The starting design was a helical minibinder of 85 residues, set against thioredoxin from Gammaproteobacteria. All structures and binding outcomes described here were computed, not measured.

Target sequence: MNKIIELTEQNFKNKVLQSKNFFLVDFWAPWCNPCKILAPILEEIAEEYSNISIGKVNIEEYSNIAPMYSIRSIPTLLLFYNSEVLATKVGAISKIQLKEFLDEHIKKNIKTS

Starting design: SRRRQRRLAREMVRLALRIIEAEDEEEADRLAERFDRIYAELVRAGGPPKLVRRLFAHFLAYRHPPEEYVEDLRDAAERLRRRLQ

Co-folded model of the target and the binder:
């Protein structure tokens, strides 16, 4: 069972940066309608990809993380691997677009490692 | 300091209200860059209070705006302005 993790200033390093998996991070706010469109898509991806951890940062509640990664708009997805931001996707996207994004970057990095 | 934090927060309000009026993408980008730098400074100076965080979140949601978000951004900026008086 893959659950979407609530990311906070206190657990971000441990959950995301020290992870050995690909980690998809969604920057969002509760009242943001495009962010709400993306939420159920993330739930579906979490069930379909056992090799990706997924977490969400509520940027209204946790002030430090978005500036640290120069988040310029929401929703924004960051894909982490080996403590580094591997790729960025801005805006609400379809499930198909998200799968293409994930598959492209995971495939490239499996080949190079 | 609290005095610096209040000054930076007032500038965030001014920038948010100005970007609503921007008709030129280059001007909007310059305003957005200043806004982001100020927020990062507020974070470094100490945890920004709730109304500042709310304005920041609305500003990020506004950055590719459908027209409907303009009033939400304006409301967030006005609430913070009132708090800073």
């Amino acid at each position: 069972m893959n659950k979407i993790i609530e990311l906070t200033e206190q657990n971000f390093k441990n959950k995301v940066l020290q992870s050995k998996n690909f980690f998809l991070v969604d920057f969002w706010a509760p009242w943001c309608n495009p962010c709400k469109i993306l939420a159920p898509i993330l739930e579906e991806i979490a069930e379909e990809y056992s090799n990706i951890s997924i977490g969400k940062v509520n940027i209204e509640e946790y002030s430090n993380i978005a500036p640290m990664y120069s988040i310029r708009s929401i929703p924004t997805l960051l894909l982490f691997y080996n403590s580094e931001v591997l790729a960025t996707k801005v805006g609400a996207i379809s499930k198909i677009q998200l799968k293409e994004f994930l598959d492209e970057h995971i495939k490239k990095n499996i080949k190079t490692s | 300091s609290r005095r610096r934090q209040r000054r930076l927060a007032r500038e965030m309000v001014r920038l948010a209200l100005r970007i609503i009026e921007a008709e030129d993408e280059e001007e909007a980008d310059r305003l957005a860059e200043r806004f982001d730098r100020i927020y990062a400074e507020l974070v470094r100076a100490g945890g920004p209070p709730k109304l500042v965080r709310r304005l920041f979140a609305h500003f990020l949601a506004y950055r590719h705006p459908p027209e409907e978000y303009v009033e939400d951004l304006r409301d967030a900026a006005e609430r913070l302005r009132r708090r800073l008086q």

The binder's third helix lay across the middle of the site, with Ala57, His58 and Ala61 against the target's Trp31 and Leu60 beside the target loop running from Ile71 to Ile74. On the same helix, Arg53 and Arg54 met the target's Glu60. From the second helix, Asp36 paired with the target's Arg72, Tyr39 rested on its Pro67, and Val43 touched its Ser63 and Asn64. This design was the first baseline, the best so far against which each new design was compared.

The first design changed the binder's Leu60 to Asn, and it was predicted to bind far worse. Leucine had nestled among the target's Ile59, Ile71, Arg72, Ser73 and Ile74, while its backbone hydrogen-bonded to that of Ile74. With asparagine, no reliable binding arrangement emerged. The two side chains are similar in size, so the likely problem was a polar amide in a largely greasy pocket.

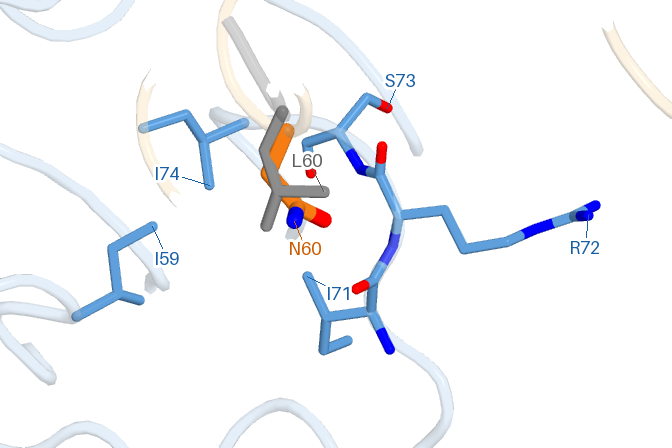
Leu60 to Asn beside target Ile59 and Ile71 through Ile74, with the old side chain gray, the new one orange and target residues blue. Dashes in these pictures mark polar contacts in a single prediction; the text follows the consensus of the predictions, so the two can differ.

Changing Ala57 to Gly together with His58 to Phe gave far weaker predicted binding than the baseline. Both original residues had touched the target's Trp31, with alanine also reaching its Ile59, and the new design could not be placed with confidence. Glycine removes a packing methyl group and tends to loosen helices, while phenylalanine removes the ring's polar atoms. Either substitution could have been responsible.

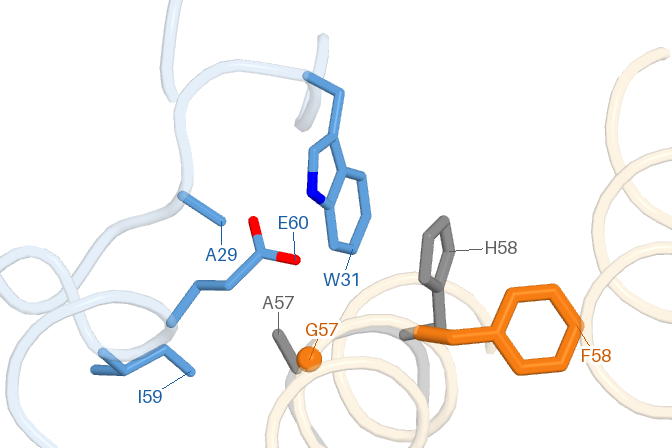
Ala57 to Gly and His58 to Phe, laid onto the earlier design's pose near target Ala29, Trp31, Ile59 and Glu60.

Where His58 to Tyr was made alone, predicted affinity slipped. Tyrosine lay against the target's Trp31 as histidine had. Nearby, the binder's Tyr62 gained contacts with target Trp31 and Asn33, but its Tyr69 left target Pro34 and its Arg63 stopped packing against target Arg72. These mixed changes offered no clear reason for the decline.

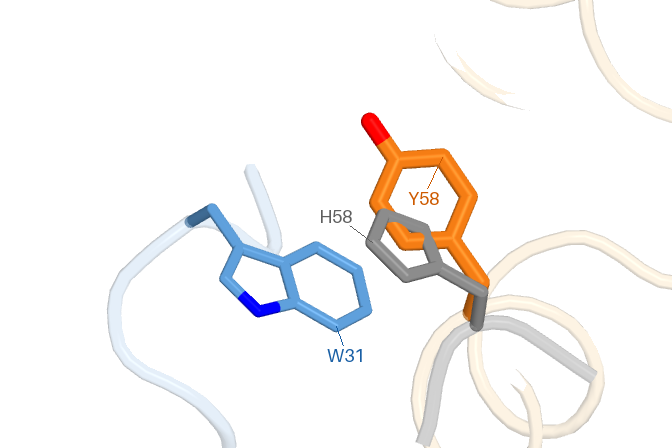
His58 to Tyr next to the target's Trp31.

With Ala57 to Phe, the design was expected to bind far worse. Alanine's methyl group had fitted against the target's Trp31 and Ile59, and no convincing complex formed with the ring in its place. The helix probably ran too close to the target here to admit a large side chain, however well its greasiness matched the surroundings.

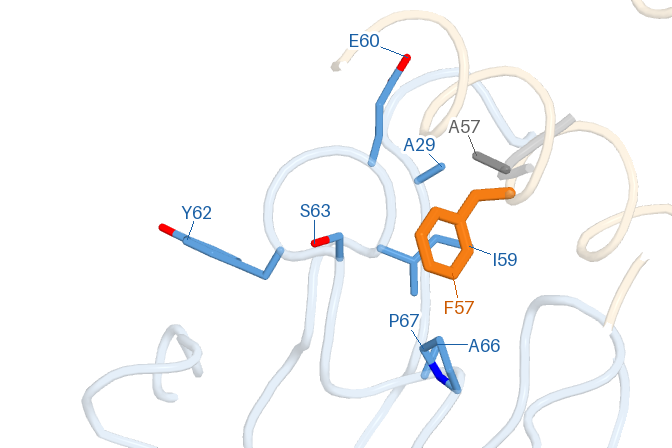
Ala57 to Phe, laid onto the earlier design's pose among target residues including Ile59, Glu60, Ser63 and Pro67.

The Asp36 to Tyr design showed stronger predicted binding than the baseline. Aspartate had formed a salt bridge with the target's Arg72, whereas tyrosine packed against that arginine and hydrogen-bonded to its backbone. The binder's Glu33 took over the salt bridge, so the interface seems to have gained a hydrogen bond without giving up its charge pair. This design became the baseline.

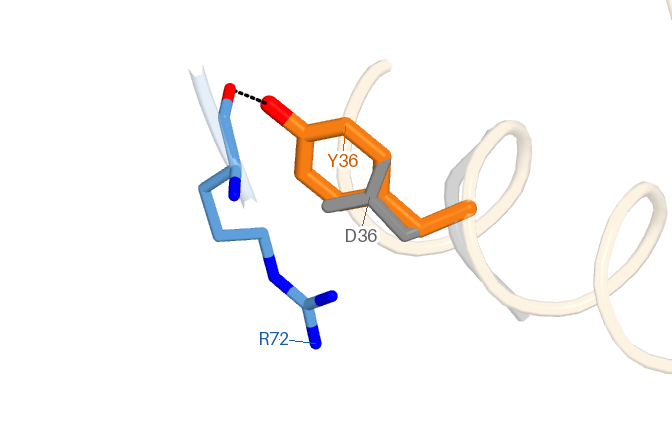
Asp36 to Tyr beside the target's Arg72.

When His58 to Tyr was combined with Leu73 to Phe, computed affinity climbed. Binder position 58 still met the target's Trp31, and position 73, in the fourth helix, had no lasting target contact before or after. The binder's Tyr36 traded its hydrogen bond to target Arg72 for bonds to the backbones of target Ala66 and Ile71. Since Tyr58 alone had hurt the starting design, Phe73 may have helped through packing within the binder, or Tyr58 may have suited a baseline containing Tyr36. Both substitutions were carried forward.

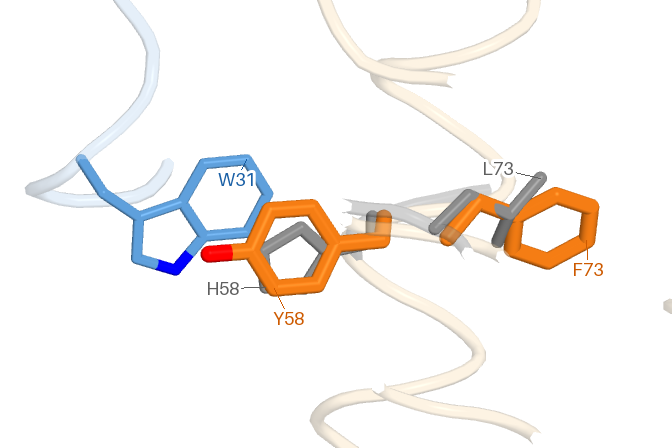
The design with His58 to Tyr and Leu73 to Phe, shown with the target's Trp31.

The next design paired Tyr39 to Ser with Ala61 to Leu and was modelled as binding far worse. Tyr39 had covered the target's Pro67, and Ala61 had sat against its Trp31 and Ile74. Afterward, the binder had no dependable position on the target. One substitution may have opened a gap and the other caused crowding, but this design could not separate them.

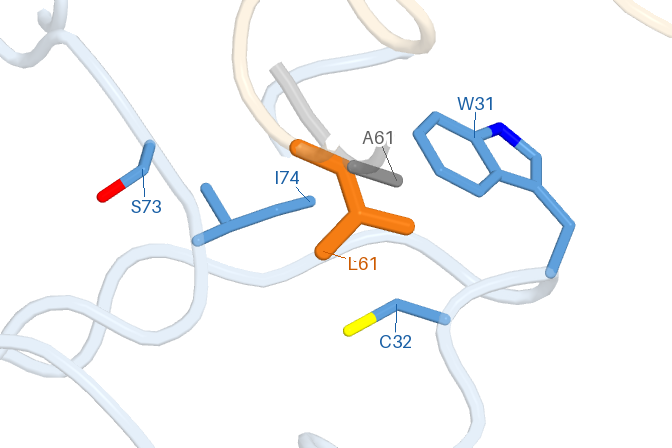
Ala61 to Leu among the target's Trp31, Cys32, Ser73 and Ile74.

Tyr39 to Ser by itself gave far weaker predicted binding than the baseline. Again there was no trustworthy complex, so losing this tyrosine was enough without any change at binder position 61. Aromatic rings stack well on proline, and serine was presumably too short and polar to cover the target's Pro67.

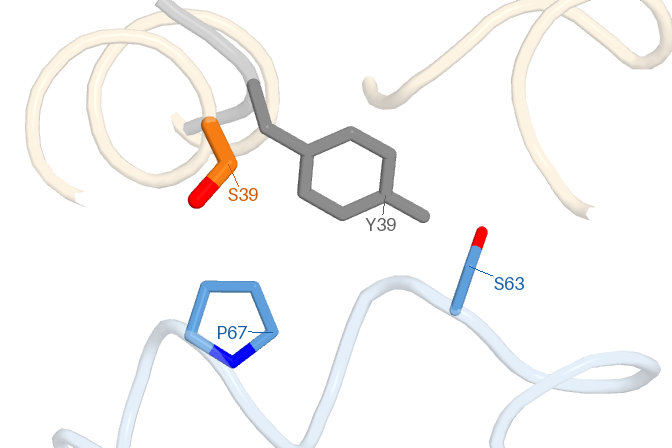
Tyr39 to Ser near the target's Ser63 and Pro67.

Where Ala57 to Met and Tyr58 to Asn were made together, predicted affinity fell steeply. Alanine had been close to the target's Trp31, Ile59 and Glu60, and tyrosine had leaned on Trp31. The altered binder found no well-defined placement. Crowding by methionine would agree with the earlier phenylalanine result at position 57, although losing the ring at 58 may also have mattered.

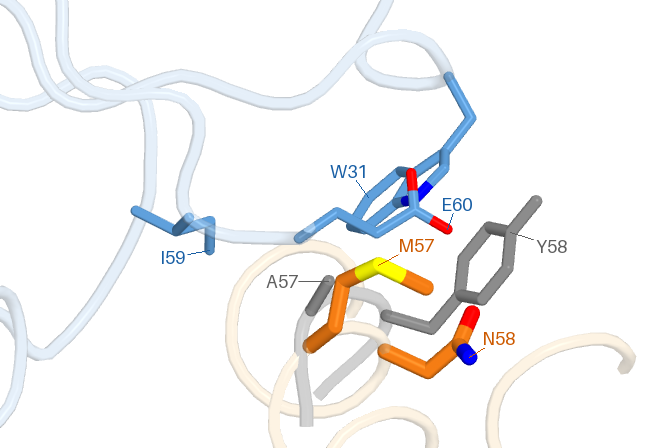
Ala57 to Met and Tyr58 to Asn facing the target's Trp31, Ile59 and Glu60.

A design carrying Leu60 to His and Ala61 to Ile was predicted to bind far worse. The original neighbors had shared the target's Ile74, with Leu60 also reaching its Ile59 and Ile71, and their replacements left the bound arrangement uncertain. Histidine, like asparagine before it, brought polar atoms to a hydrophobic spot, while isoleucine added bulk near target Trp31. Neither effect was isolated.

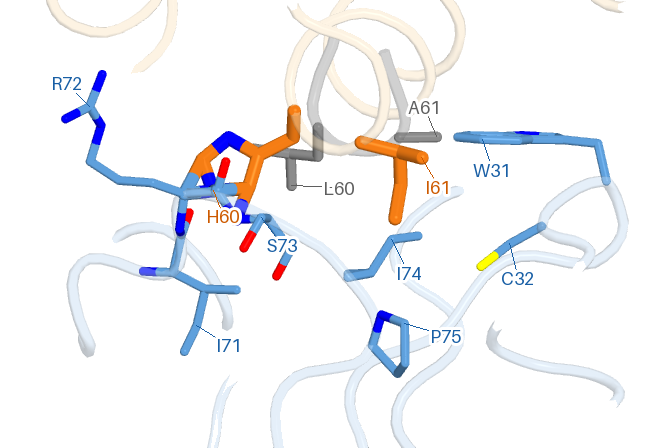
Leu60 to His and Ala61 to Ile with the target's Trp31, Cys32 and Ile71 through Pro75.

The Pro65 to Ala design showed stronger computed binding than the baseline. Proline, in the loop after the third helix, had only grazed the target's Pro34, and alanine made no persistent contact. The neighboring binder residue His64, however, left target Ser73 and settled against target Pro34, Ile74 and Pro75. Removing the rigid proline plausibly let the end of the helix sit more closely. Ala65 was kept.

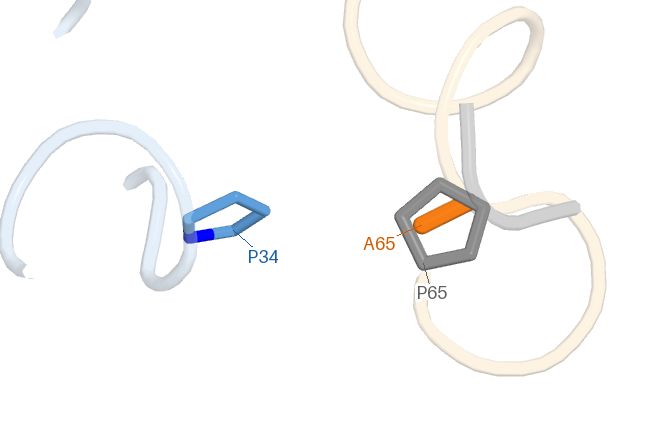
Pro65 to Ala near the target's Pro34.

With Phe35 to Leu and His64 to Tyr, predicted affinity rose. Tyr64 kept histidine's contacts with the target's Pro34, Pro75 and Gly91, lost the one with Ile74, and added a hydrogen bond to the backbone of target Ala92. The binder's Tyr36 also returned to the backbone of target Arg72. Position 35, in the second helix, stayed out of steady contact with the target. Tyrosine's longer reach is an appealing explanation, but an internal effect of Leu35 could not be excluded. Both joined the baseline.

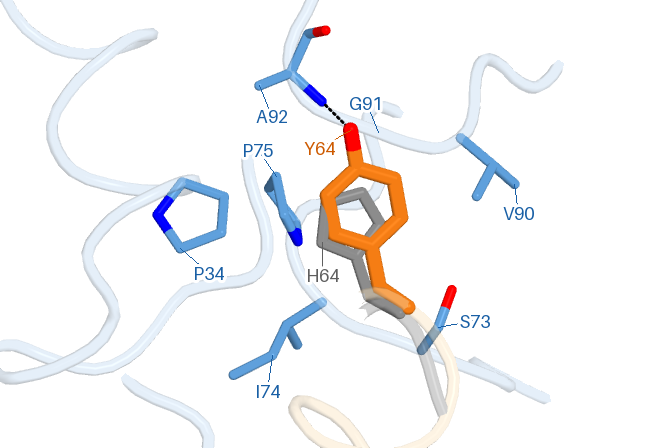
His64 to Tyr among target residues including Pro34, Pro75, Gly91 and Ala92.

As for Val43 to Leu, the design was expected to bind worse. Leucine retained valine's contacts with the target's Ser63 and Asn64 and reached its Pro67 too. Meanwhile, the binder's Pro48 came away from target Ser63, and its Arg53 stopped packing against target Glu60. The longer side chain may have propped this edge of the interface open, gaining a contact at its neighbors' expense.

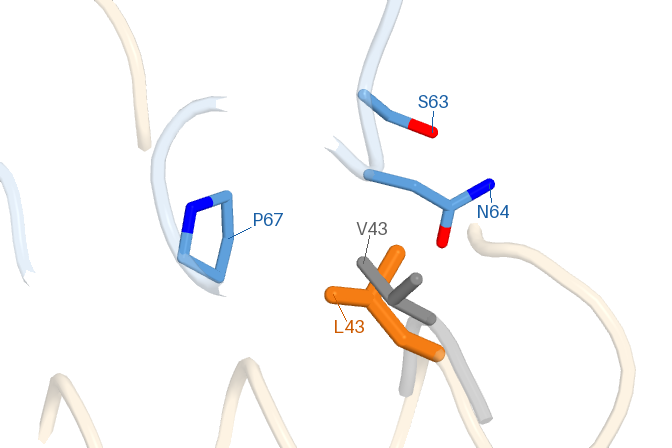
Val43 to Leu beside the target's Ser63, Asn64 and Pro67.

The Ala61 to Val design showed predicted binding on par with the baseline. Valine still touched the target's Trp31 and Ile74 and extended to its Cys32 and Pro34. There was evidently room for a little more bulk, but the extra contacts brought no clear benefit, and alanine stayed.

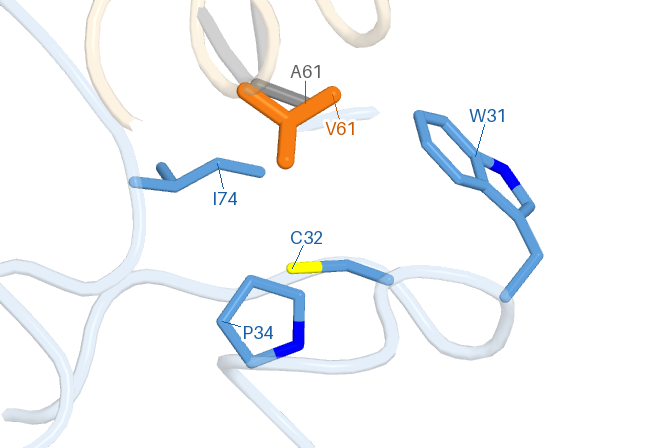
Ala61 to Val among the target's Trp31, Cys32, Pro34 and Ile74.

Where Tyr36 to Asp restored the starting residue, modelled affinity was preserved. Aspartate only brushed the target's Arg72, but the binder's Arg63 picked up a hydrogen bond to that residue's backbone, perhaps replacing the one tyrosine had made. The earlier advantage of Tyr36 thus seemed to depend on the rest of the design. The baseline kept tyrosine.

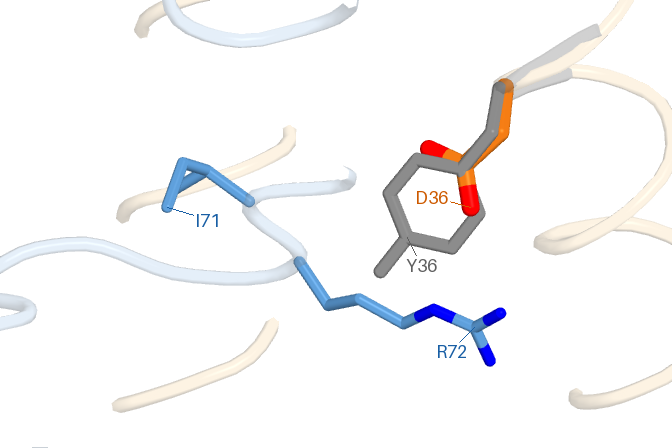
Tyr36 to Asp next to the target's Ile71 and Arg72.

Taking Tyr58 to His along with Phe59 to Leu produced a design predicted to bind about the same. Either ring at binder position 58 lay against the target's Trp31, and neither residue at 59 made regular contact with the target. This suggested that tyrosine was not essential at 58, though the two substitutions could have offset each other. Neither was adopted.

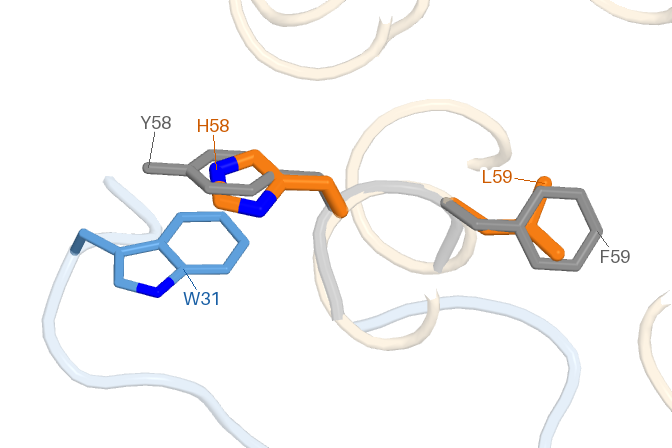
The design with Tyr58 to His and Phe59 to Leu, shown with the target's Trp31.

The Arg54 to Tyr design gave weaker computed binding than the baseline. Tyrosine still touched the target's Glu60 but could not replace arginine's salt bridge, and the binder's Arg53 lost its packing against the same glutamate. Positive charge probably mattered more here than contact alone.

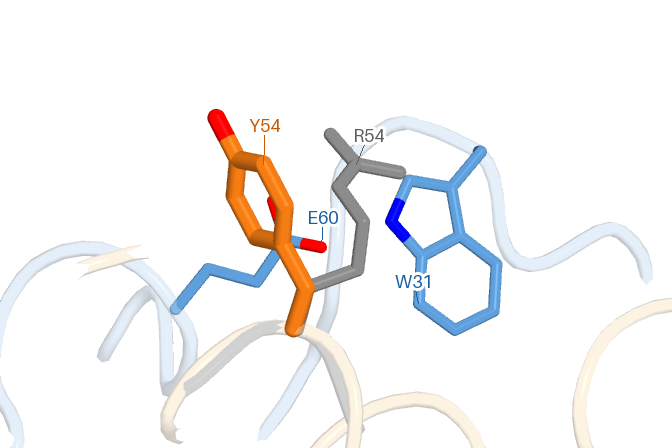
Arg54 to Tyr near the target's Trp31 and Glu60.

When Glu68 to Ser was made, predicted affinity held steady. Glutamate had reached from the fourth helix to hydrogen-bond with the target's Asn33, and the shorter serine lost that contact. Hydrogen bonds at the rim of an interface compete with water, which may explain why this one counted for little. Glu68 remained in the baseline.

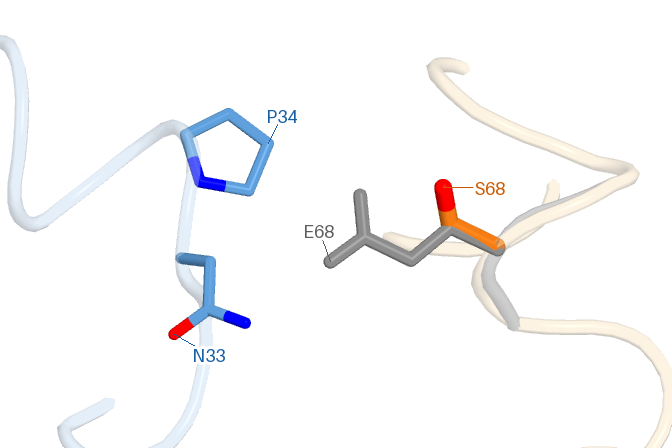
Glu68 to Ser beside the target's Asn33 and Pro34.

The design combining Tyr39 to Trp with Tyr64 to Glu was predicted to bind worse. Tryptophan met the target's Ser63 instead of its Pro67. Glutamate touched target Ile74 and Gly91 but gave up Pro34, Pro75 and the hydrogen bond to Ala92. Each substitution took a ring off a target proline, so either could account for the decline, and neither was kept.

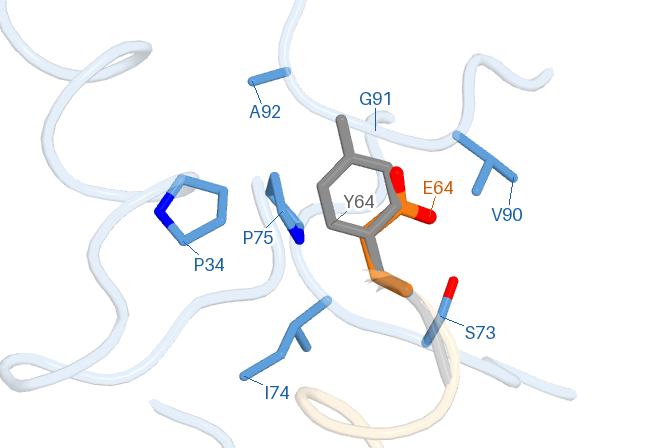
Tyr64 to Glu among target residues including Pro34, Ile74, Pro75, Gly91 and Ala92.

The best design overall carried Phe35 to Leu, Asp36 to Tyr, His58 to Tyr, His64 to Tyr, Pro65 to Ala and Leu73 to Phe. It was predicted to bind far better than the starting design, with a confidently modelled interface.

Final design: SRRRQRRLAREMVRLALRIIEAEDEEEADRLAERLYRIYAELVRAGGPPKLVRRLFAYFLAYRYAPEEYVEDFRDAAERLRRRLQ

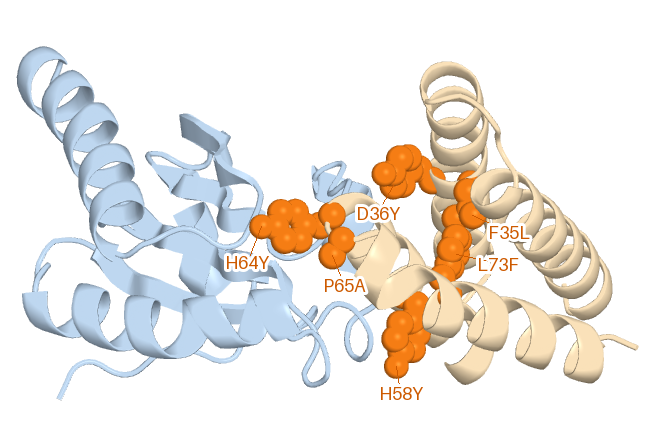
The whole final complex, with the target pale blue, the binder pale orange and side chains that differ from the start as orange spheres.

Against this thioredoxin, the predictions favored a closely fitted helix with hydrophobic Leu60 at its center, packed among the target's Ile59, Ile71 and Ile74 and joined backbone to backbone with Ile74. Facing the target's Trp31, they favored alanine at binder position 57, a small residue such as alanine or valine at 61, and a tyrosine or histidine ring at 58, depending on context.

Around that core, they favored Tyr39 on the target's Pro67, a compact valine at 43, and a positive charge at 54 for the target's Glu60. The best design also placed Tyr64 against the target's Pro34 and Pro75, within hydrogen-bonding reach of its Ala92, and followed it with alanine in place of proline. Binder positions 36 and 68 were more forgiving once the rest was in place. The predictions argued against polar residues at 60, bulk at 57, extra length at 43, loss of the charge at 54, and taking aromatic rings off the target's prolines.